# Antibody mutations against a *Pseudomonas* nuclease

The target is the putative pre-16S rRNA nuclease of *Pseudomonas aeruginosa*.

Target sequence: MASDKPLRLLLGFDYGTRQIGVAVGQAVTGQARELCVLKAQNGVPDWNRVEALIKEWQPDAIVVGLPLNMDGSPSEMSERAEKFGRRLNGRFNLPVFTHDERLTTYAAKGERLAQGQRDGYRERPVDALAAALLLEGWLAEHPD

The binder is an antibody Fv, with its heavy chain (HC) and light chain (LC) each numbered sequentially.

Starting design: VH: QVQLQESGPGLVKPSETLSLTCTVSGFSLSSSIMHWVRQAPGKGLEWLGVINTGGSTTYNTPFTSRLTISVDTSKNQFSLKLSSVTAADTAVYYCARQESSALGHWGQGTLVTVSS VL: EIVLTQSPDFQSVTPKEKVTITCRASQSVFNDLHWYQQKPDQSPKLLIKHASYLASGIPSRFSGSGSGTDFTLTINSLEAEDAATYYCQQGFRLPYTFGQGTKLEIK

The two are predicted to dock like this:
Amino acid sequence: MASDKPLRLLLGFDYGTRQIGVAVGQAVTGQARELCVLKAQNGVPDWNRVEALIKEWQPDAIVVGLPLNMDGSPSEMSERAEKFGRRLNGRFNLPVFTHDERLTTYAAKGERLAQGQRDGYRERPVDALAAALLLEGWLAEHPD
Amino acid sequence: QVQLQESGPGLVKPSETLSLTCTVSGFSLSSSIMHWVRQAPGKGLEWLGVINTGGSTTYNTPFTSRLTISVDTSKNQFSLKLSSVTAADTAVYYCARQESSALGHWGQGTLVTVSS
Amino acid sequence: EIVLTQSPDFQSVTPKEKVTITCRASQSVFNDLHWYQQKPDQSPKLLIKHASYLASGIPSRFSGSGSGTDFTLTINSLEAEDAATYYCQQGFRLPYTFGQGTKLEIK
């Protein structure tokens, strides 16, 4: 075991070159909540805003979604997402895990999107919801 | 049909350990996140702690030194032990099953009185 | 710890009237705010999850709204069986916390 520190709170990122969704989750309950969407320019966010999120939430770890091809092979975007994860690790000295986004079911995603639309406005942007779903998926596979 | 039933002694002496069991049916403890909540007579609800499917626990701050939550999946039993009890621990104790971030199913509750 | 403050503590209401109960969180809980009904000598029953979604089997006269720090439970045409104590609960952070409760009685 490289670390014996129990994970309590995590941030999740749904990486994209123009927008990056952000969510926060609690390890014990396996529940995550969308936080915000960061704008990015050619895959580079405003790192000061990322740092502010890290300082506010003080996560124990980070999860980054991997948008693999359906056959499991790396895609251009999954390779960029992995690079983004390495930059998060390097800048903030936090453990970074990846999560295969193919593991998120369409039914769960559709239900969460319908829930946001029933609230009358798009108060929860799609990219931030995607970050919450991938984080919940990772937590479900890592309960201890 | 989901059912939860708390059981244990109704009377516990001060300084002793309160021990409760929640027996479940209609679902598997191995796939469920379980909580304990209590309610002192005439008072509101107080969250005590949680155990997840991997055995990880979190306890409410006042109880971290006295509370143990455990699961025996072979018996479909979910348990609470609270050591060094006082009259302030007199309450109805509920087990509950997590549903999303809410508590979707509750047991009937069992009253535990702490008295000499 | 996130503190939830309900208002009012107690309300005596006439049948068929609209009832409004509020819950204010000491910090944002987004929509991880849930409502429970507890009748005398019974366990709590989940009414509304995630601020606005009716739990299974709950009559449509119950509704919820709000996000962030300010939440409202509404009963649109109170019925006699709705006399109970109502609690809000946040599920955003551990420890989970409950409001102090709002007791509704029938005039």

The site centers on target residues Q26 to L35, where a short helical turn bearing V28 and T29 lies between strands. Target R8, W57, Q115, D119 and P143 surround it.

All structures and binding effects described here are computed predictions, not laboratory measurements. Each design is made from, and compared with, the best so far, called the template.

## 1. HC G54→W

With HC G54→W, the modelled interaction gets much weaker. The glycine in CDR-H2 only grazes target P143 and D144, and the tryptophan variant cannot be placed reliably. A bulky ring may crowd this edge or distort the loop.

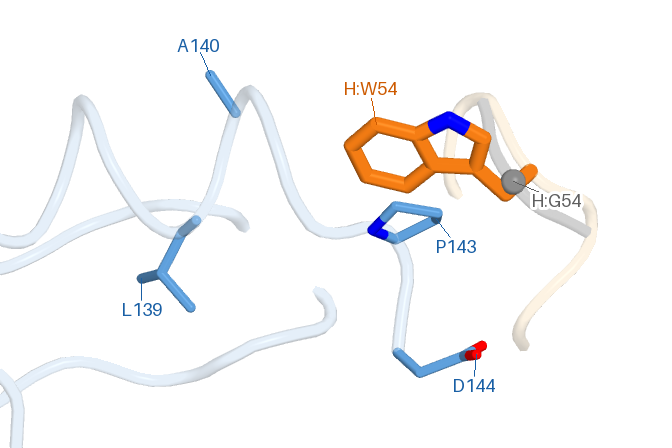
HC G54→W near target P143 and D144, with the old side chain gray, the new one orange and target residues blue. These views use one predicted model apiece and draw its polar contacts as dashes; the discussion ignores those that don't recur across predictions.

## 2. HC N52→M / LC R93→N / LC L94→S

The calculation strongly disfavors HC N52→M / LC R93→N / LC L94→S. In the template, HC N52 hydrogen-bonds to the backbone of target V28 and P143, LC R93 rests on target W57, and LC L94 lies against target Q26 and T29. No dependable pose remains. Lost hydrogen bonding and reduced packing could both contribute.

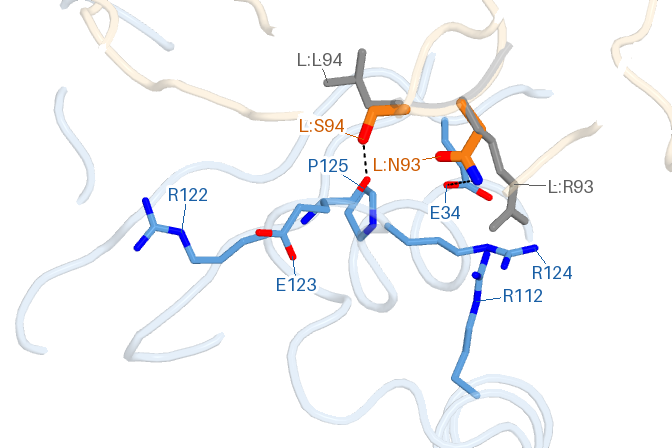
LC R93→N / LC L94→S near target E34, R122 and R124, with the template overlaid on the new pose.

## 3. LC N31→D / LC H50→Q / LC L94→Q

LC N31→D / LC H50→Q / LC L94→Q comes out far behind in the prediction. Beforehand, LC N31 hydrogen-bonds to target R33, while LC H50 skims target R33 and Q115. The new placement is uncertain. Making LC L94 polar again is a plausible cause, but the mutations cannot be separated.

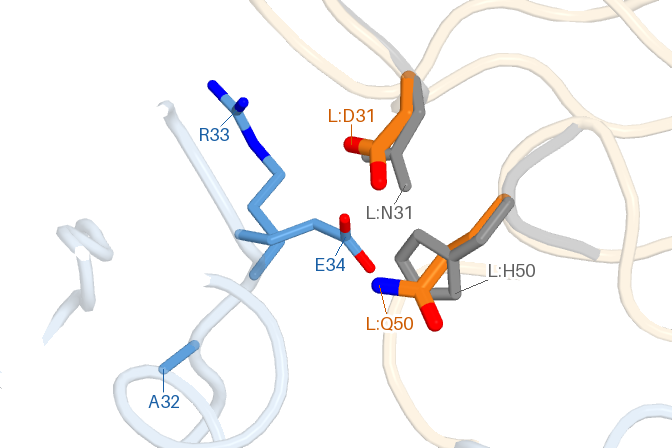
LC N31→D / LC H50→Q near target A32, R33 and E34, with the template overlaid on the new pose.

## 4. HC V50→I / HC S101→H / LC F30→T

The modelled interaction is far weaker after HC V50→I / HC S101→H / LC F30→T. Originally HC V50 meets target V28, HC S101 brushes target Q31, and LC F30 covers target R33 and L35. Without a reliable new pose, crowding by the larger HC residues cannot be distinguished from loss of the LC ring.

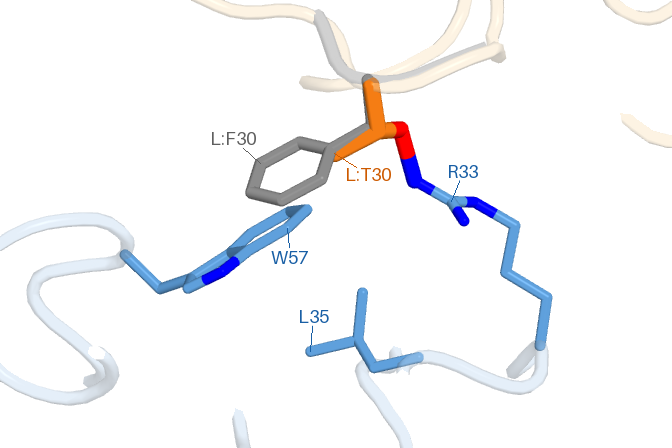
LC F30→T near target R33, L35 and W57, with the template overlaid on the new pose.

## 5. HC T53→F

HC T53→F is heavily disfavored by the calculation. Phenylalanine packs against target P143, which threonine scarcely reaches, and LC Y53 gains hydrogen bonding to target D119. However, LC F92 and L94 lose their backbone hydrogen bonds to target Q26, and L94 its packing there. The added bulk may shift the antibody, trading central contacts for peripheral ones.

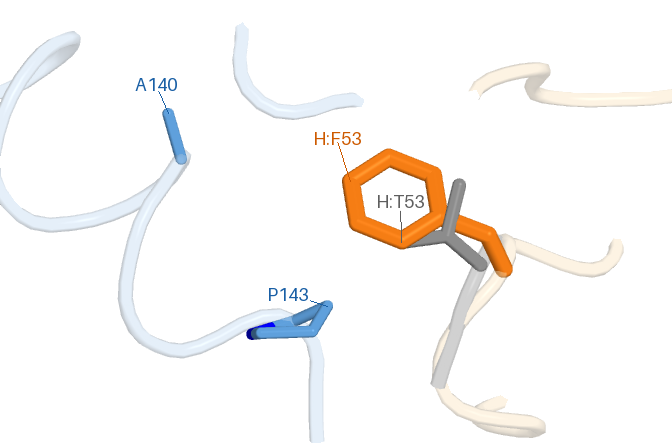
HC T53→F beside target A140 and P143.

## 6. LC Y96→W

LC Y96→W makes the modelled interaction stronger and enters the template. Both rings sit against target T29, while LC Y53 loses its packing against target Q115. The broader indole in CDR-L3 may cover the threonine better, although the contacts alone do not explain the gain.

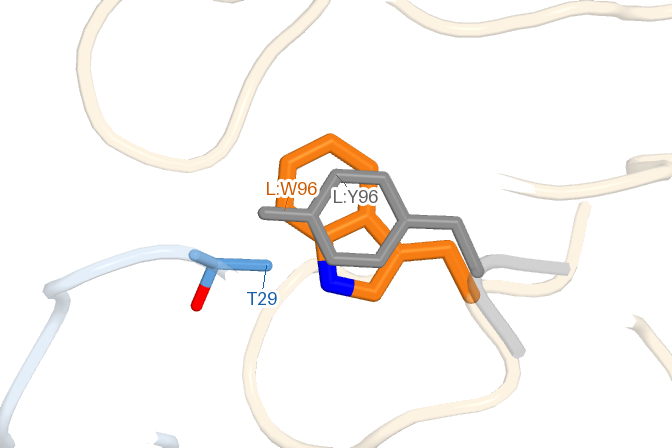
LC Y96→W beside target T29.

## 7. HC N52→I

The prediction puts HC N52→I far behind. The asparagine amide hydrogen-bonds to the backbone of target V28 and P143, which an isoleucine side chain cannot do, and no trustworthy pose emerges. Together with the methionine in design 2, this suggests that the exposed target backbone needs a polar partner.

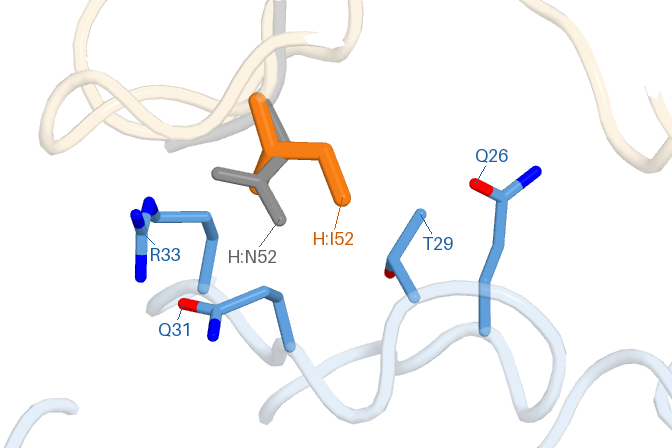
HC N52→I near target Q26, T29 and Q31, with the template overlaid on the new pose.

## 8. HC I33→V / HC T58→E / LC N31→D

HC I33→V / HC T58→E / LC N31→D leaves the modelled interaction about the same and is not kept. HC E58 forms a salt bridge with target R8. LC D31 turns a hydrogen bond with target R33 into a salt bridge, but approaches the like charge of target D119. Meanwhile, shortening HC I33 loosens its contact with target T29. Gains and losses may cancel.

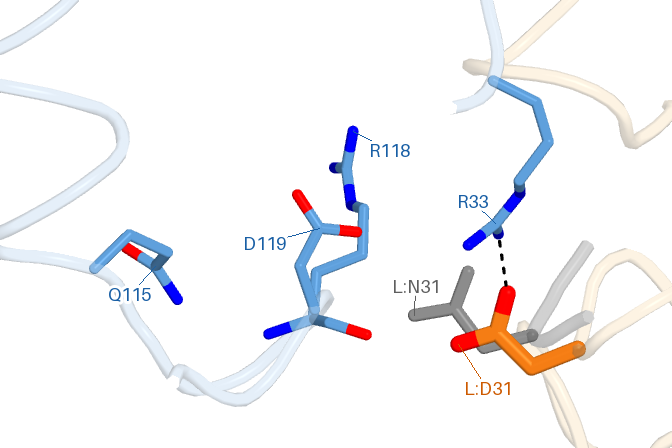
LC N31→D among target R33, Q115, R118 and D119.

## 9. LC L94→K

LC L94→K greatly weakens the modelled interaction. Leucine fits against target Q26 and T29, whereas the lysine variant has no well-defined placement. Partly burying a charge is probably costly, and a preference for a nonpolar residue also fits the serine and glutamine variants.

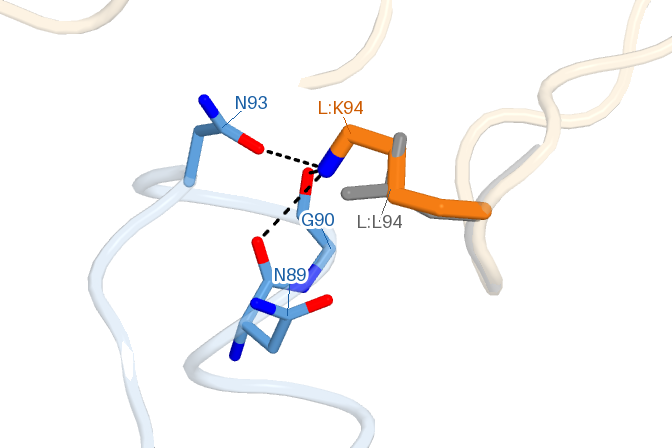
LC L94→K near target N89, G90 and N93, with the template overlaid on the new pose.

## 10. LC F30→L

LC F30→L comes out level in the prediction, so phenylalanine stays. The ring's packing against target R33 and L35 gives way to glancing contact with R33 and E34. HC S100 and S101 now hydrogen-bond to target R33, and LC D32 leans on it, perhaps compensating.

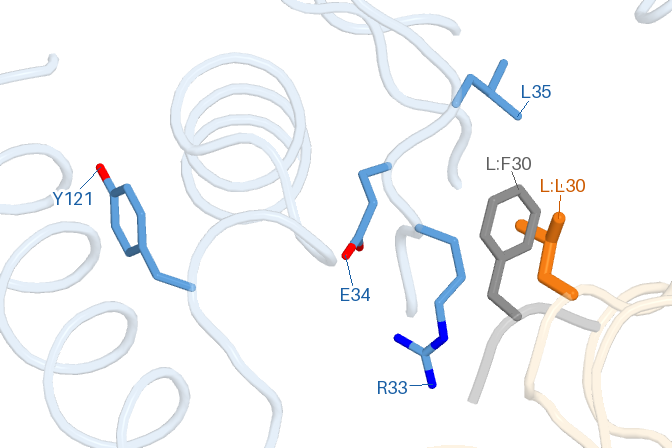
LC F30→L beside target R33, E34 and L35.

## 11. HC G54→H / HC T57→W / LC N31→Y

The calculation disfavors HC G54→H / HC T57→W / LC N31→Y. The HC positions previously make little contact; now histidine meets target P143 and tryptophan reaches target S3. LC Y31 hydrogen-bonds to target R122 instead of R33, and HC N52 loses its bond to the target P143 backbone. The new outlying contacts apparently do not repay these losses.

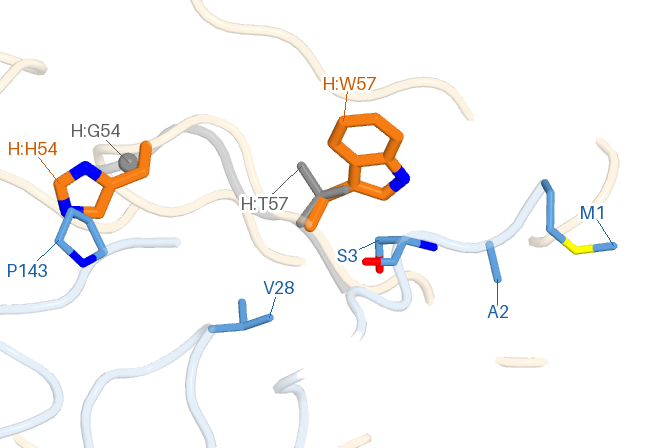
HC G54→H / HC T57→W near target S3, V28 and P143.

## 12. HC Q98→H

With HC Q98→H, the design falls far behind in the prediction. This CDR-H3 glutamine lies against target T29 and hydrogen-bonds to its backbone. Histidine yields no convincing pose, possibly because its shorter, stiffer side chain cannot reproduce the amide's geometry.

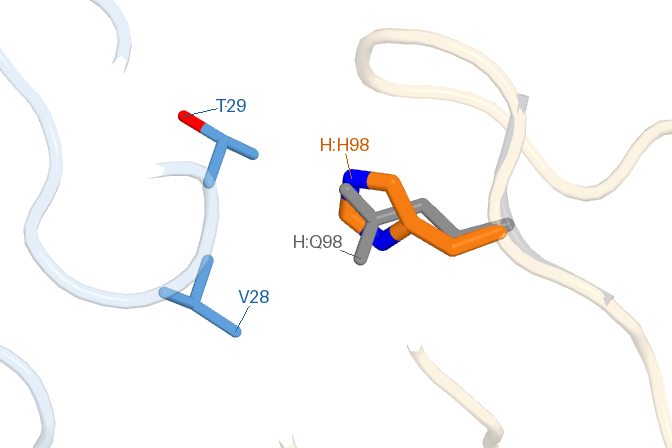
HC Q98→H near target V28 and T29, with the template overlaid on the new pose.

## 13. LC F92→Y

LC F92→Y makes the modelled interaction much weaker. Phenylalanine nestles among target V24, R33 and W57, but with tyrosine the pose is uncertain. The added hydroxyl may find neither room nor a partner in this largely nonpolar patch.

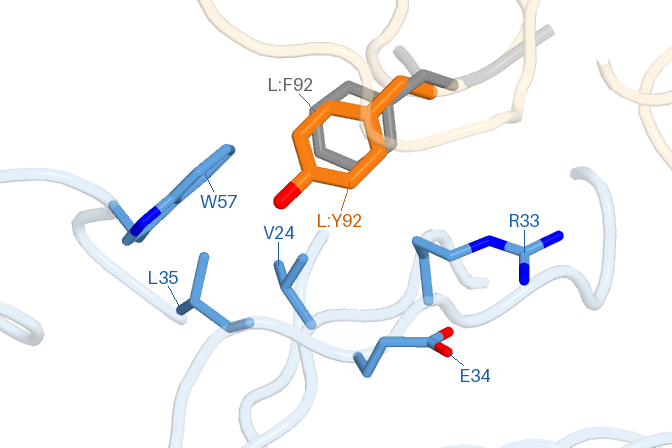
LC F92→Y among target V24, R33 and W57.

## 14. LC R93→I

The calculation is essentially indifferent to LC R93→I, and the template keeps arginine. Packing moves from target W57 to Q26, while new contacts elsewhere include a hydrogen bond from HC T58 to target R8. The positive charge appears dispensable here.

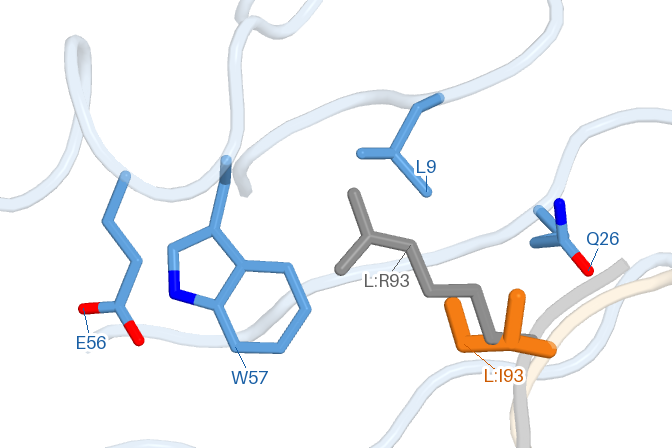
LC R93→I near target Q26, E56 and W57.

## 15. HC T58→E

HC T58→E comes out slightly ahead in the prediction and is carried forward. Threonine hardly reaches target V28, whereas the longer glutamate lies along target V28 and R8 and forms a salt bridge with the arginine. Complementary charge probably supplies the small gain, which the accompanying mutations may mask in design 8.

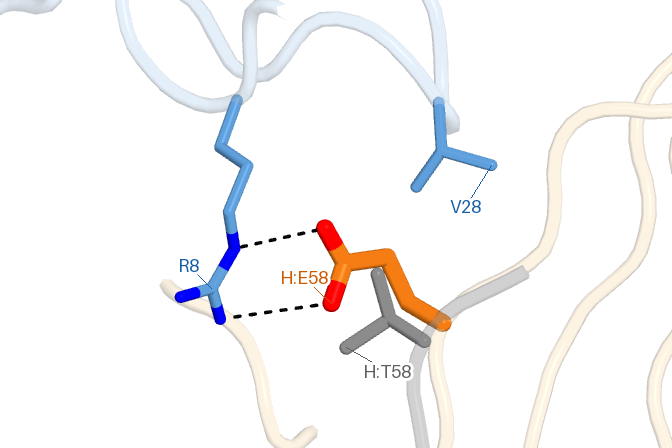
HC T58→E beside target R8 and V28.

## 16. LC N31→D / LC G91→S / LC F92→L

LC N31→D / LC G91→S / LC F92→L is favored by the calculation and becomes the template. LC D31 replaces a hydrogen bond to target R33 with a salt bridge. LC L92 keeps the packing against target R33 and W57, though not V24.

Target Q26 now hydrogen-bonds to LC W96 and to the backbones of LC L92 and S91, where glycine makes no steady contact. LC L94 loses its bond to Q26 and its packing against target T29, and HC S101 replaces S100 as the partner of target Q31. Charge pairing and the rearranged network may both help, but no single mutation can be credited.

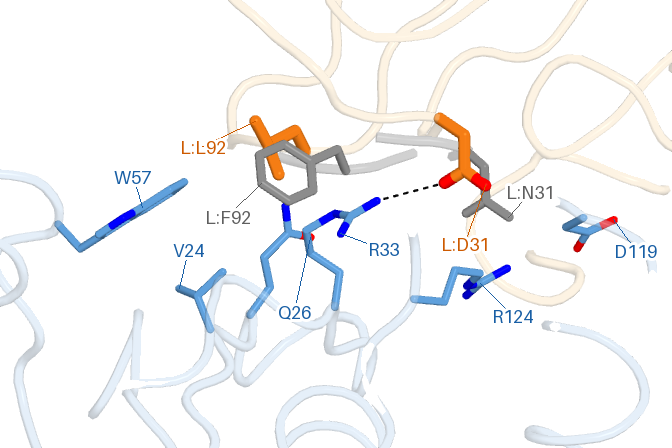
LC N31→D / LC F92→L near target V24, Q26, R33 and W57.

## The resulting antibody

Design 16 is the best overall, far ahead of the start in the prediction and with a confidently modelled interface. It carries HC T58→E / LC N31→D / LC G91→S / LC F92→L / LC Y96→W.

Final design: VH: QVQLQESGPGLVKPSETLSLTCTVSGFSLSSSIMHWVRQAPGKGLEWLGVINTGGSTEYNTPFTSRLTISVDTSKNQFSLKLSSVTAADTAVYYCARQESSALGHWGQGTLVTVSS VL: EIVLTQSPDFQSVTPKEKVTITCRASQSVFDDLHWYQQKPDQSPKLLIKHASYLASGIPSRFSGSGSGTDFTLTINSLEAEDAATYYCQQSLRLPWTFGQGTKLEIK

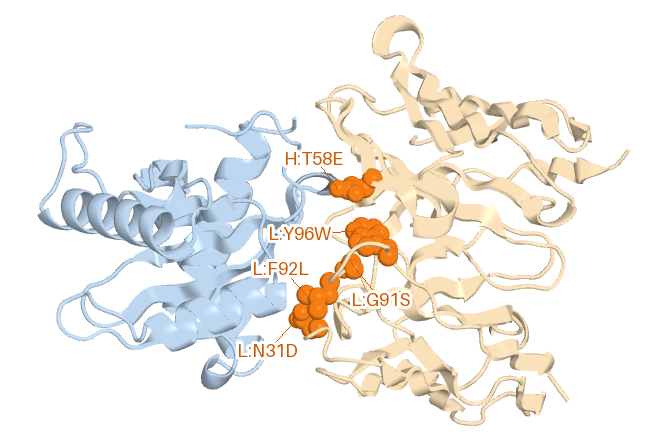
The final complex, with the target pale blue, the binder pale orange and side chains that differ from the start as orange spheres.

## What this target wants

The predictions favor nonpolar cover around target Q26, V28 and T29, particularly tryptophan at LC 96 and leucine at LC 94, with HC I33 and V50 alongside. They also favor amides at HC 52 and 98 that hydrogen-bond to the target backbone.

Acidic residues suit the flanking arginines: HC E58 pairs with target R8 for a slight predicted gain, and LC D31 and D32 pair with target R33. LC 92 appears to need a nonpolar side chain against target W57, although LC D31, S91 and L92 are supported only as a set. LC 30 tolerates leucine, and LC 93 isoleucine.

The predictions argue against bulky rings at HC 53 and 54, nonpolar replacements at HC 52, histidine at HC 98, tyrosine at LC 92, and polar or charged residues at LC 94. They do not reward extra contacts at the rim that come at the expense of the center.